The starting design is an antibody Fv, a heavy chain paired with a light chain, 233 residues in all. Its target is a carrier domain-containing protein from Amycolatopsis, possibly one domain of a longer protein. Every structure and every outcome described here is computed by a model, none is measured in a laboratory, and whether any of these designs really binds is unknown.

Target: MSIDEFLEIVARECGLYLTQDDLRTDFDQLPRWDSFHLLKLLSAFEAATGRPLSATRFLESRSLADLHAQVGTTE

Starting design: VH: EVQLVESGGGLVQPGGSLRLSCAASGYTSSSYLINWVRQAPGKGLEWVGDILMKSGFTNYNQNFKDRFTISRDKSKNTAYLQMNSLRAEDTAVYYCARGNRFGRYEGENNYWGQGTLVTVSS VL: DIQMTQSPSSLSASVGDRVTITCRASESVSGKLNNYLNWFQQKPGKAPKLLIYSASKLQSGVPSRFSGSGSGTDFTLTISSLQPEDFATYYCHQFLYPPLAFGQGTKVEIK

Predicted starting complex, target first:
């Protein structure tokens, strides 16, 4: 999944217009980040990739870059 | 080079409808945001709403949500603003703009069209 | 919804003057690394032009006399030495969270 596609899904599901500069920022340092966003993104990325993803790895993630690494393929 | 061209403006009577178009060209990514922004004569900029061009997901300024609809045709790289139940206070220049937060480049590249005038008058 | 308030609404200045415009957001528009705030310049009959993005970063092709600062809720645009082509209206704009919002504008006029 390309970084552009990844961030579009984040914008749609979380309502935040984050940029590539935000990928390595810890979630607790992102503006208006809510832990519920991880659950929304898990469902959205499973739908987008057609693959099951590990909820445990998602819950252990600290940044958007950690999530992007889990959703795999480049565009 | 990214270019945006608005069209479809004109004179319309109160209660009428009009559809504006924003044709985008000059880039290779399908993942971007198109904004509609208007400016009444002598007034400031007012955000109308936006659309994620890949998914078609939209957000609106609440003042317009009941009367205005944003859509797109992905194959034509074109966004639309459907305006219904038009009022005199909707008279404005309507711009489309691309905020390039999802592009390949760091920072924001901001591209605006030249605007299309909508006049709502009896 | 995030409201953006600019000050002043208008000002008169001479060529060579230092001009300062402020923008206040009703809520923070900043993360740790980024400020989700832009400054635009608009001349009559023209589309707006991006000057400053992320509160302090100069857009390509914009003269270095323009600068931006601030974070959180309080932001400033400064023109260090006003030039004839700088007489325009300036807008701040938040783009973190919908609905997106512009300040009401600051008109800079020749004295």
């Amino acid at each position: 999944m390309s970084i552009d596609e990844f961030l579009e899904i984040v914008a749609r599901e979380c309502g935040l217009y984050l940029t590539q500069d935000d990928l390595r920022t810890d979630f607790d340092q992102l503006p208006r980040w809510d832990s519920f966003h991880l659950l929304k993104l898990l469902s959205a990325f499973e739908a987008a990739t057609g693959r099951p993803l590990s909820a445990t790895r998602f819950l252990e993630s600290r940044s958007l870059a950690d999530l992007h690494a889990q959703v795999g393929t480049t565009e | 080079e990214v270019q945006l061209v608005e069209s479809g403006g004109g004179l319309v009577q109160p209660g009428g409808s009009l559809r504006l178009s924003c044709a985008a060209s000059g880039y290779t990514s399908s993942s971007y945001l198109i904004n509609w922004v208007r400016q009444a004569p002598g007034k400031g900029l007012e955000w109308v709403g936006d659309i994620l061009m890949k998914s078609g997901f939209t957000n609106y300024n609440q003042n317009f949500k009941d009367r205005f609809t944003i859509s797109r045709d992905k194959s034509k790289n074109t966004a639309y603003l459907q305006m219904n139940s038009l009022r005199a206070e909707d008279t404005a220049v309507y711009y489309c703009a691309r905020g390039n937060r999802f592009g390949r480049y760091e920072g924001e590249n901001n591209y605006w069209g030249q605007g299309t005038l909508v006049t709502v008058s009896s | 919804d995030i409201q953006m308030t600019q000050s002043p609404s208008s000002l008169s200045a001479s060529v060579g003057d230092r001009v300062t415009i402020t923008c206040r957001a009703s809520e923070s528009v900043s993360g740790k690394l980024n400020n989700y705030l832009n400054w635009f310049q608009q001349k009559p009959g023209k589309a707006p032009k991006l000057l400053i993005y992320s509160a302090s970063k100069l857009q390509s092709g914009v003269p270095s006399r323009f600068s931006g600062s601030g974070s959180g809720t309080d932001f400033t645009l400064t023109i260090s030495s006003l030039q004839p082509e700088d007489f325009a209206t300036y807008y701040c704009h938040q783009f973190l969270y919908p609905p997106l919002a512009f300040g009401q504008g600051t008109k800079v006029e020749i004295k």

How does the starting design sit? In the model, the heavy chain covers a target helix that carries D4, E5, E8, A11 and R12. Its K54 pairs with the acid E5, L52 lies against E8, A11 and R12, and F57 rests on R12. Target Y17, in the loop after that helix, is a meeting point: heavy L33, D50 and N59 reach it from one side, light P98 and L100 from the other. The light chain also covers the loop residues L16, L18, P31 and R32, while its N34 and Y36 hydrogen-bond to D22. So the surface is mixed, with acids, a few arginines, and greasy or aromatic patches between them. Each mutant below is compared with the running best, which at first is this design.

## Heavy chain, position 104

R104 sits in CDR-H3 and only grazes target D4 and Q20. Does the binder bind the target better with R to N at position 104, which removes a long, positively charged side chain?

Prediction: No, about the same. N104 has no lasting contact with the target. Since the arginine was doing little here, there is probably little to lose. The running best stays as it is.

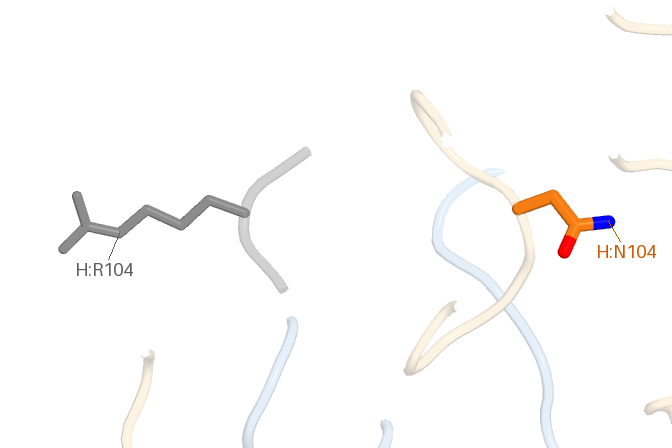
Heavy R to N at position 104, with the old side chain in gray and the new one in orange; no target residue, which would be blue, lies close enough to be drawn. Dashes in these pictures mark polar contacts in a single prediction; the text follows the consensus of the predictions, so the two can differ.

## Light chain, position 97

Y97, in CDR-L3, rests against target R32. Y to F at position 97 keeps the ring and drops the hydroxyl. How would you characterise the binding outcome?

Prediction: Improved binding. F97 still lies against R32. The tyrosine's hydroxyl had no hydrogen bond to the target, so the ring is probably the useful part. The mutation is carried forward, and the running best now has F97.

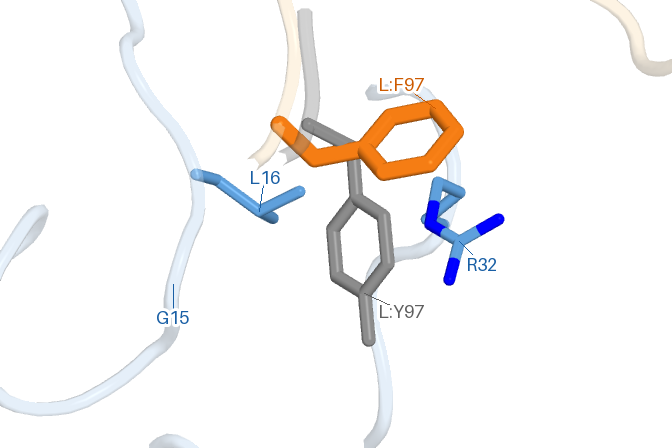
Light Y to F at position 97, near target G15, L16 and R32.

## Heavy chain, position 57

F57, in CDR-H2, covers part of target R12. Is binding to the target enhanced by F to V at position 57, which swaps an aromatic ring for a small branched side chain?

Prediction: No, diminished. V57 still touches R12, so the contact is not abolished. The likely reason is that valine is smaller and has no ring to offer the arginine. The mutation is dropped.

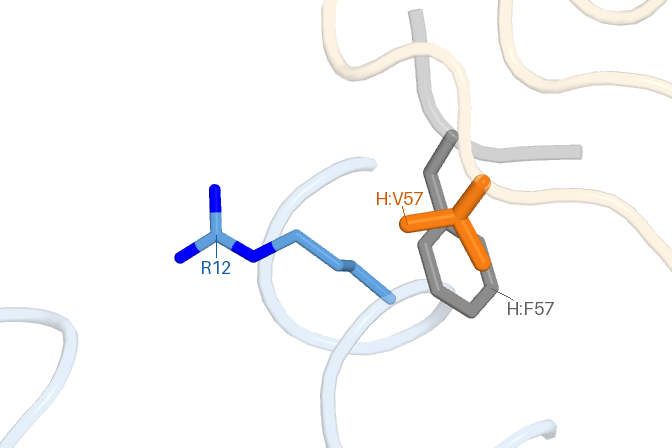
Heavy F to V at position 57, beside target R12.

## Heavy chain, position 33

L33, in CDR-H1, lies against target Y17. Does L to G at position 33, which takes the side chain away altogether, confer improved recognition of the target?

Prediction: No, recognition worsens. G33 has no steady contact with the target, and heavy L52 loses its hold on R12 as well. Glycine probably leaves a greasy contact with Y17 unfilled. The running best keeps L33.

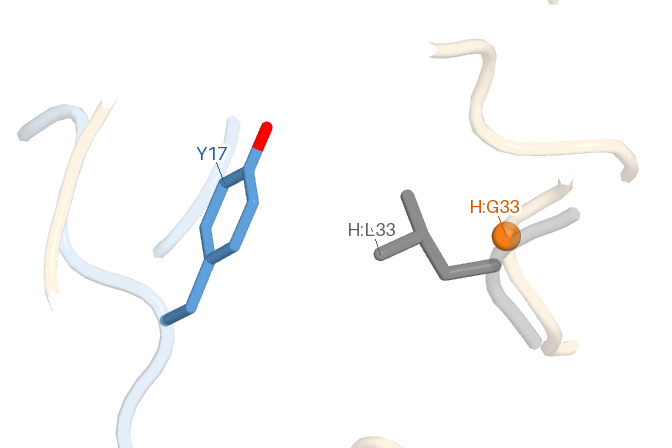
Heavy L to G at position 33, facing target Y17.

## Light chain, position 100

L100, in CDR-L3, is another residue resting on target Y17. Does the binder bind the target better with L to Y at position 100, an aromatic side chain set against an aromatic target residue?

Prediction: No, much worse. The model cannot settle on a reliable placement for this mutant, so there are no new contacts to interpret. One possibility is that tyrosine is too bulky for the space leucine fills. L100 stays.

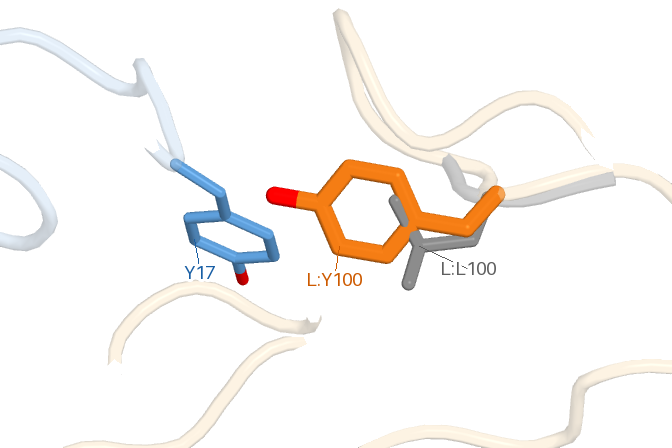
Light L to Y at position 100, by target Y17.

## Heavy chain, position 104, to proline

In the current model of the running best, R104 does more than graze the target: it lies against D21 and forms a salt bridge with it. Characterise the binding outcome of R to P at position 104, which gives up that charge.

Prediction: Unchanged binding. P104 sits against Q20 instead, and the salt bridge is gone. Losing it without a penalty suggests that this charge pair adds little to the predicted binding. The running best is unchanged.

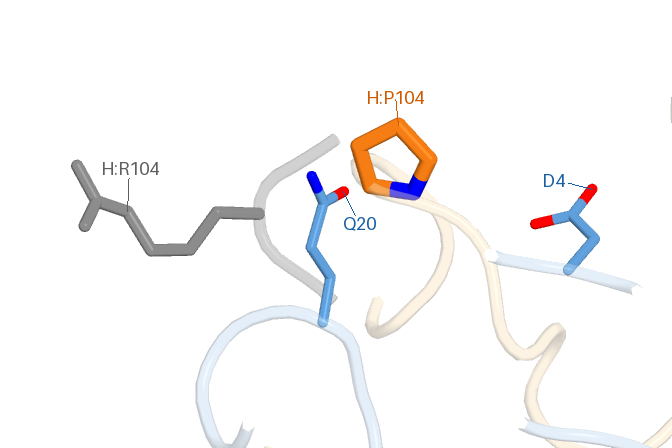
Heavy R to P at position 104, near target D4 and Q20.

## Heavy chain, position 104, asparagine again

The same R104, with the same modelled salt bridge to D21, now meets asparagine once more, this time with F97 in the light chain. Is binding to the target enhanced by the R to N variant at position 104?

Prediction: No, essentially unaltered. N104 makes only slight contact with Q20. As with proline, the lost charge pair goes unpunished, so this position looks tolerant. R104 remains.

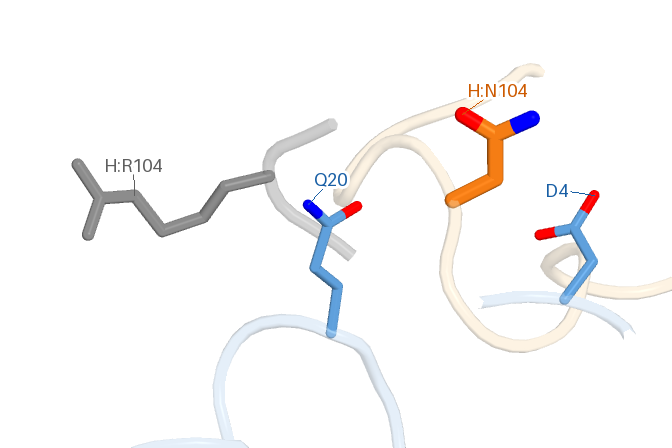
Heavy R to N at position 104 on the F97 background, near target D4 and Q20.

## Heavy 101 and light 98 together

This mutant carries two mutations: R to F at position 101 in the heavy chain and P to Y at position 98 in the light chain. R101, in CDR-H3, lies against target L7 and Y17, and its side chain hydrogen-bonds to the backbone of L7. P98, in CDR-L3, rests on Y17. Does putting an aromatic residue at both places confer improved recognition of the target?

Prediction: No, recognition worsens, and by a wide margin. Neither new residue has a trustworthy placement. Two bulky rings may crowd the area around Y17, but the mutations came together, so neither can be singled out for blame. Both are dropped.

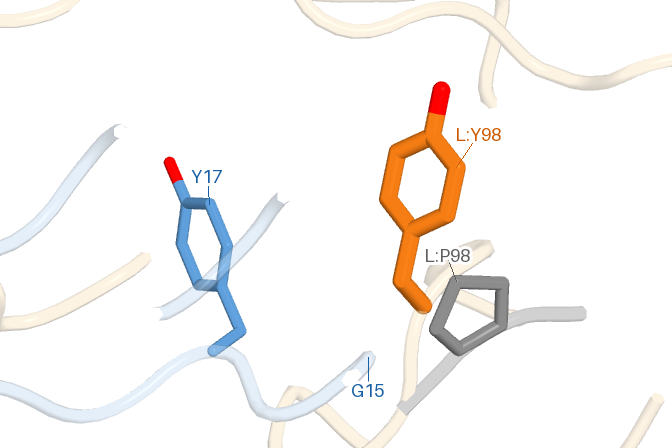
Light P to Y at position 98, one of this mutant's two mutations, near target G15 and Y17.

## Heavy chain, position 52

L52, in CDR-H2, lies against target R12, on a helix that also carries acids. Does the binder bind the target better with L to D at position 52, which might seem to offer R12 a partner?

Prediction: No, worse. D52 ends up near E8, acid beside acid, and heavy K54 loses its salt bridge with E5. Light L33 gains a backbone hydrogen bond to D22, but that does not make up the difference. Repulsion between like charges is the likely reason. L52 stays.

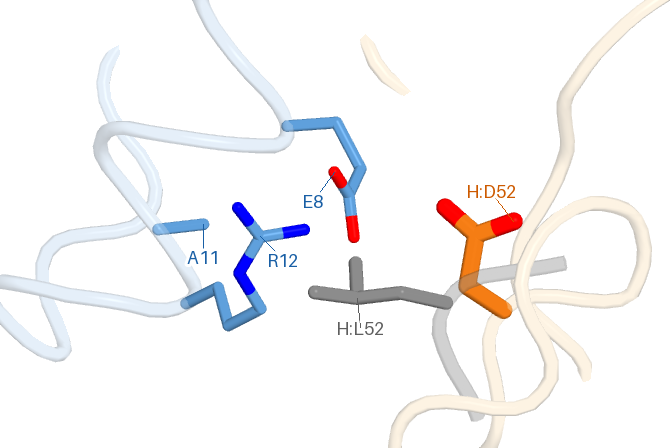
Heavy L to D at position 52, among target E8, A11 and R12.

## Light chain, position 34

N34, in CDR-L1, hydrogen-bonds to target D22. Characterise the binding outcome of N to R at position 34, which brings a positive charge towards an acidic neighbourhood.

Prediction: Impaired binding, and severely so. The model gives no dependable pose for R34. Opposite charge alone evidently does not rescue the mutant; arginine is much larger than asparagine, and may simply not fit. N34 is kept.

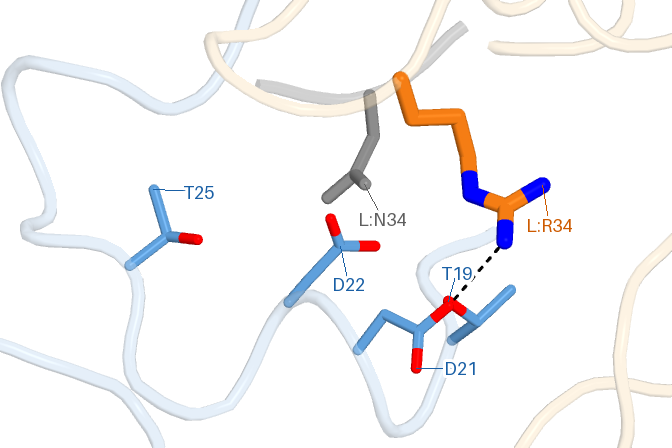
Light N to R at position 34, near target T19, D21, D22 and T25.

## Heavy chain, position 102

F102, in CDR-H3, has no lasting contact with the target in the running best. Is binding to the target enhanced by F to H at position 102, a ring that can also hydrogen-bond?

Prediction: No, essentially unaltered. Yet the contacts look richer: H102 lies against D4 and hydrogen-bonds to it, while light L33 gains contact with D21 and a backbone hydrogen bond to D22. The contacts do not explain why this brings no gain. F102 stays.

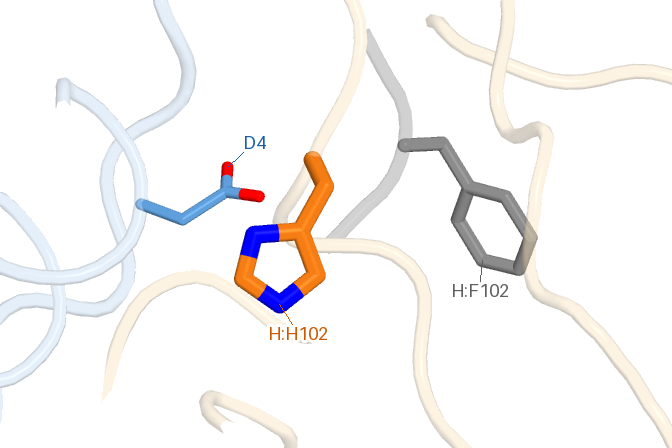
Heavy F to H at position 102, beside target D4.

## Heavy chain, position 105

Y105, also in CDR-H3, has no steady contact with the target either. Does Y to F at position 105, the loss of a single hydroxyl, confer improved recognition of the target?

Prediction: No, recognition probably worsens, though this call is less certain than most. F105 does reach T19 and D21, so the contacts offer no explanation. The same exchange, tyrosine to phenylalanine, had the opposite predicted result at light position 97, a reminder that location matters. Y105 remains.

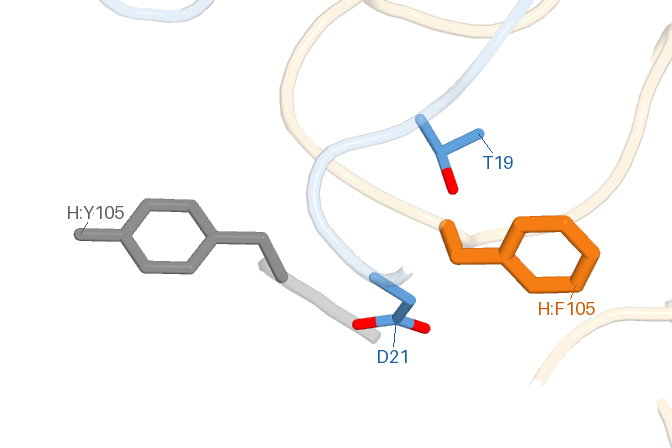
Heavy Y to F at position 105, near target T19 and D21.

## Heavy chain, position 57, to leucine

F57 still rests on target R12. Valine is smaller than phenylalanine, but leucine is closer to it in size. Does the binder bind the target better with F to L at position 57?

Prediction: No, worse. L57 touches both E8 and R12, but the whole pose shifts. Heavy L33 loses Y17, K54 loses its salt bridge with E5, and D50 comes near the acid E8. L52 trades R12 for E5, and N59 gains contact with Y17. Greasiness alone does not seem to replace the aromatic ring. F57 stays.

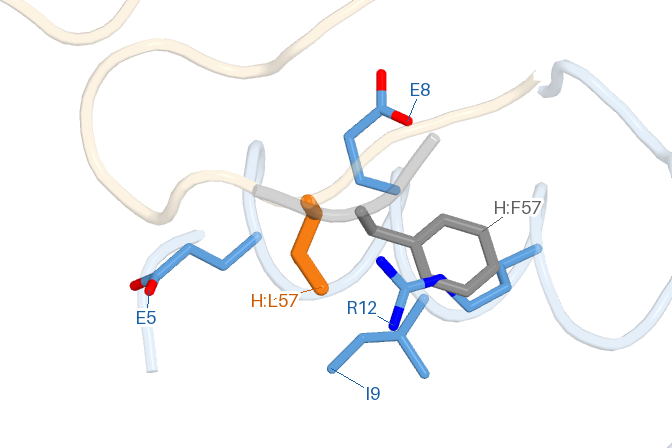
Heavy F to L at position 57, near target E5, E8, I9 and R12.

## Light chain, position 31

G31, in CDR-L1, has no side chain and only skims target Q29 and P31. Characterise the binding outcome of G to L at position 31.

Prediction: Improved binding. L31 lies against D22 and L30. Around it, light L33 gains D21, Y36 gains T19 and F97 gains L16, while L96 loses L16. The likely reason is that leucine adds a greasy surface where glycine offered none. The mutation is carried forward, so the running best now has L31 and F97.

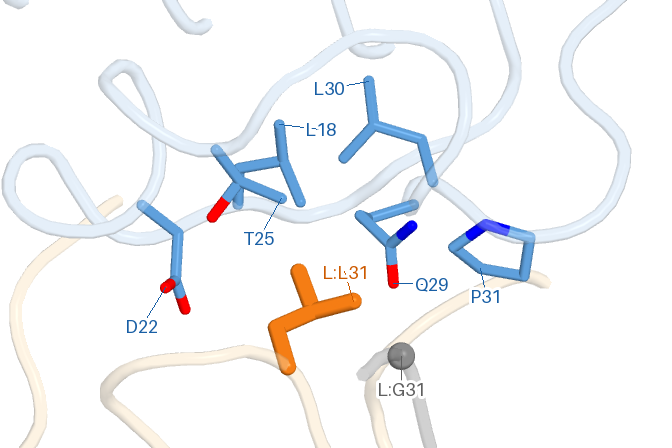
Light G to L at position 31, among target L18, D22, T25, Q29, L30 and P31.

## Heavy chain, position 57, valine again

With L31 in place, F57 still covers target R12. Is binding to the target enhanced by the F to V variant at position 57 on this new background?

Prediction: No, diminished. V57 now touches E8 and I9 rather than R12. Heavy S31 exchanges its packing on D4 for a hydrogen bond to it, and W47 reaches Y17, but L33 and N59 lose their contacts with Y17 and D50 comes near E8. As before, the loss of size and of the ring is the probable cause. F57 stays.

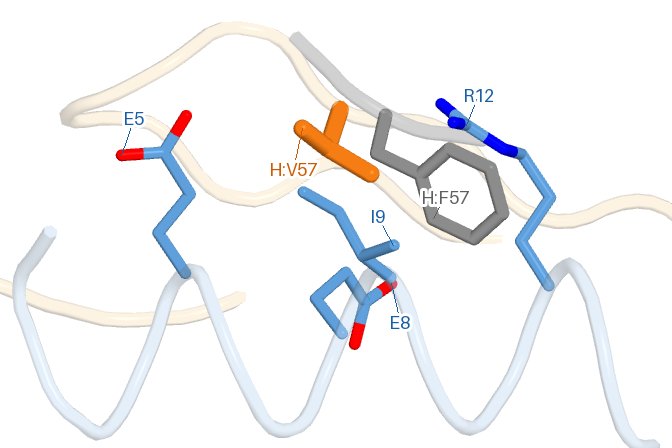
Heavy F to V at position 57 on the L31 background, near target E5, E8, I9 and R12.

## Light chain, position 36

Y36, in CDR-L1, is busy. It lies against target L18, T19 and D22, and its side chain hydrogen-bonds to T19, to the backbone of T19 and to D22. Does Y to L at position 36 confer improved recognition of the target?

Prediction: No, recognition worsens dramatically. The model finds no convincing pose for L36. Leucine is greasy but has neither the ring nor the hydroxyl, so it cannot replace those side-chain hydrogen bonds. Y36 stays.

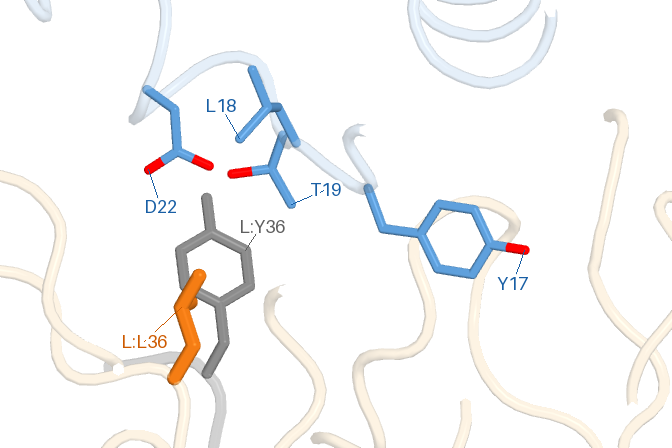
Light Y to L at position 36, near target Y17, L18, T19 and D22.

## Light chain, position 97, to asparagine

F97 now lies against target L16, P31 and R32. Does the binder bind the target better with F to N at position 97, a small polar side chain in place of the ring?

Prediction: No, worse. N97 makes only fleeting contact with G15 and L16. Asparagine probably offers too little greasy surface for this patch. F97 is kept.

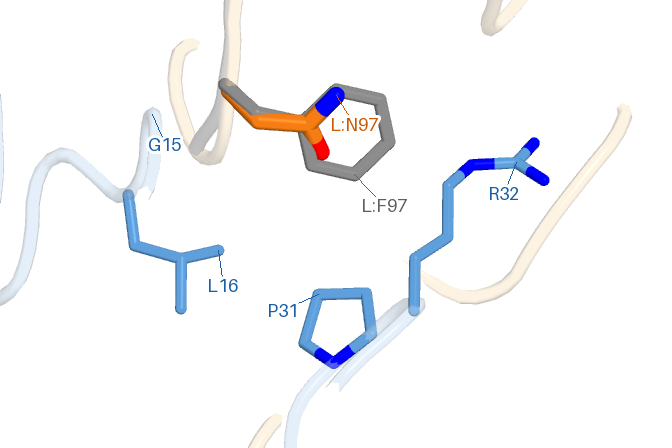
Light F to N at position 97, near target G15, L16, P31 and R32.

## Heavy 101 and light 98, a second pair

Again two mutations come together: R to Q at position 101 in the heavy chain and P to N at position 98 in the light chain. R101 now forms a salt bridge with target D4, and P98 rests on Y17. Characterise the binding outcome.

Prediction: Improved binding. Q101 has no steady contact with the target, so the salt bridge is lost. N98 keeps Y17, adds G15 and pairs with it backbone to backbone. Elsewhere, heavy S31 now hydrogen-bonds to D4 instead of packing on it, W47 gains Y17 and D50 comes near E8, while L33 loses Y17 and F57 loses R12. The new pairing at G15 may help, but no mutant separates the two mutations. Both are carried forward.

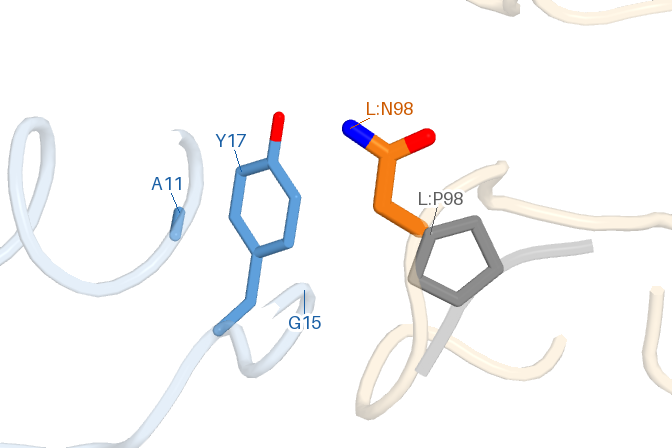
Light P to N at position 98, one of this mutant's two mutations, near target A11, G15 and Y17.

## What this target wants from a binder

The overall best is the design carrying heavy Q101 and light L31, F97 and N98. It is predicted to bind far better than the starting design, and its modelled interface is confident.

Final design: VH: EVQLVESGGGLVQPGGSLRLSCAASGYTSSSYLINWVRQAPGKGLEWVGDILMKSGFTNYNQNFKDRFTISRDKSKNTAYLQMNSLRAEDTAVYYCARGNQFGRYEGENNYWGQGTLVTVSS VL: DIQMTQSPSSLSASVGDRVTITCRASESVSLKLNNYLNWFQQKPGKAPKLLIYSASKLQSGVPSRFSGSGSGTDFTLTISSLQPEDFATYYCHQFLFNPLAFGQGTKVEIK

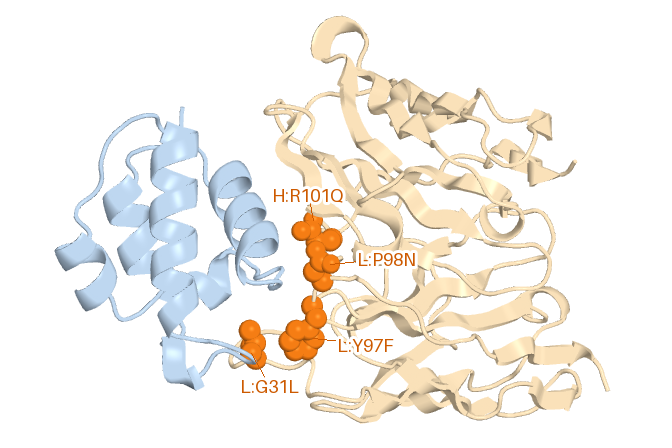
The whole final complex, with the target in pale blue, the binder in pale orange and the side chains that differ from the start as orange spheres.

Which positions carry the interface? In the light chain, the predictions favor a tyrosine at 36, which both packs and hydrogen-bonds around T19 and D22, and an asparagine at 34, which bonds to the same two residues in the final model. They favor leucine at 31 over glycine, and a plain aromatic ring at 97, where phenylalanine does better than tyrosine or asparagine against L16, P31 and R32. Leucine at 100, resting on Y17, is best left alone.

In the heavy chain, they favor phenylalanine at 57 over valine or leucine, even though its partners shift from R12 to E5, E8 and I9 in the final model. Position 52 wants a greasy side chain rather than an acid, since the helix beneath it is already rich in acids. Leucine at 33 outdoes glycine, although its contact with Y17 is gone from the final model.

Where is there freedom? Heavy 104 accepts arginine, asparagine or proline with little predicted change, and heavy 102 accepts histidine as readily as phenylalanine. Heavy 105 probably prefers tyrosine, for reasons the contacts do not show.

Heavy 101 and light 98 remain an open question. Glutamine with asparagine is favored and phenylalanine with tyrosine strongly disfavored, but only as pairs.

What should be avoided? The predictions warn against an added acid facing E8, a large charged side chain at light 34, and the loss of the rings at light 36, light 97 and heavy 57. They also caution against counting contacts: a new hydrogen bond to D4 brings no predicted gain, and a lost salt bridge to D21 no predicted cost.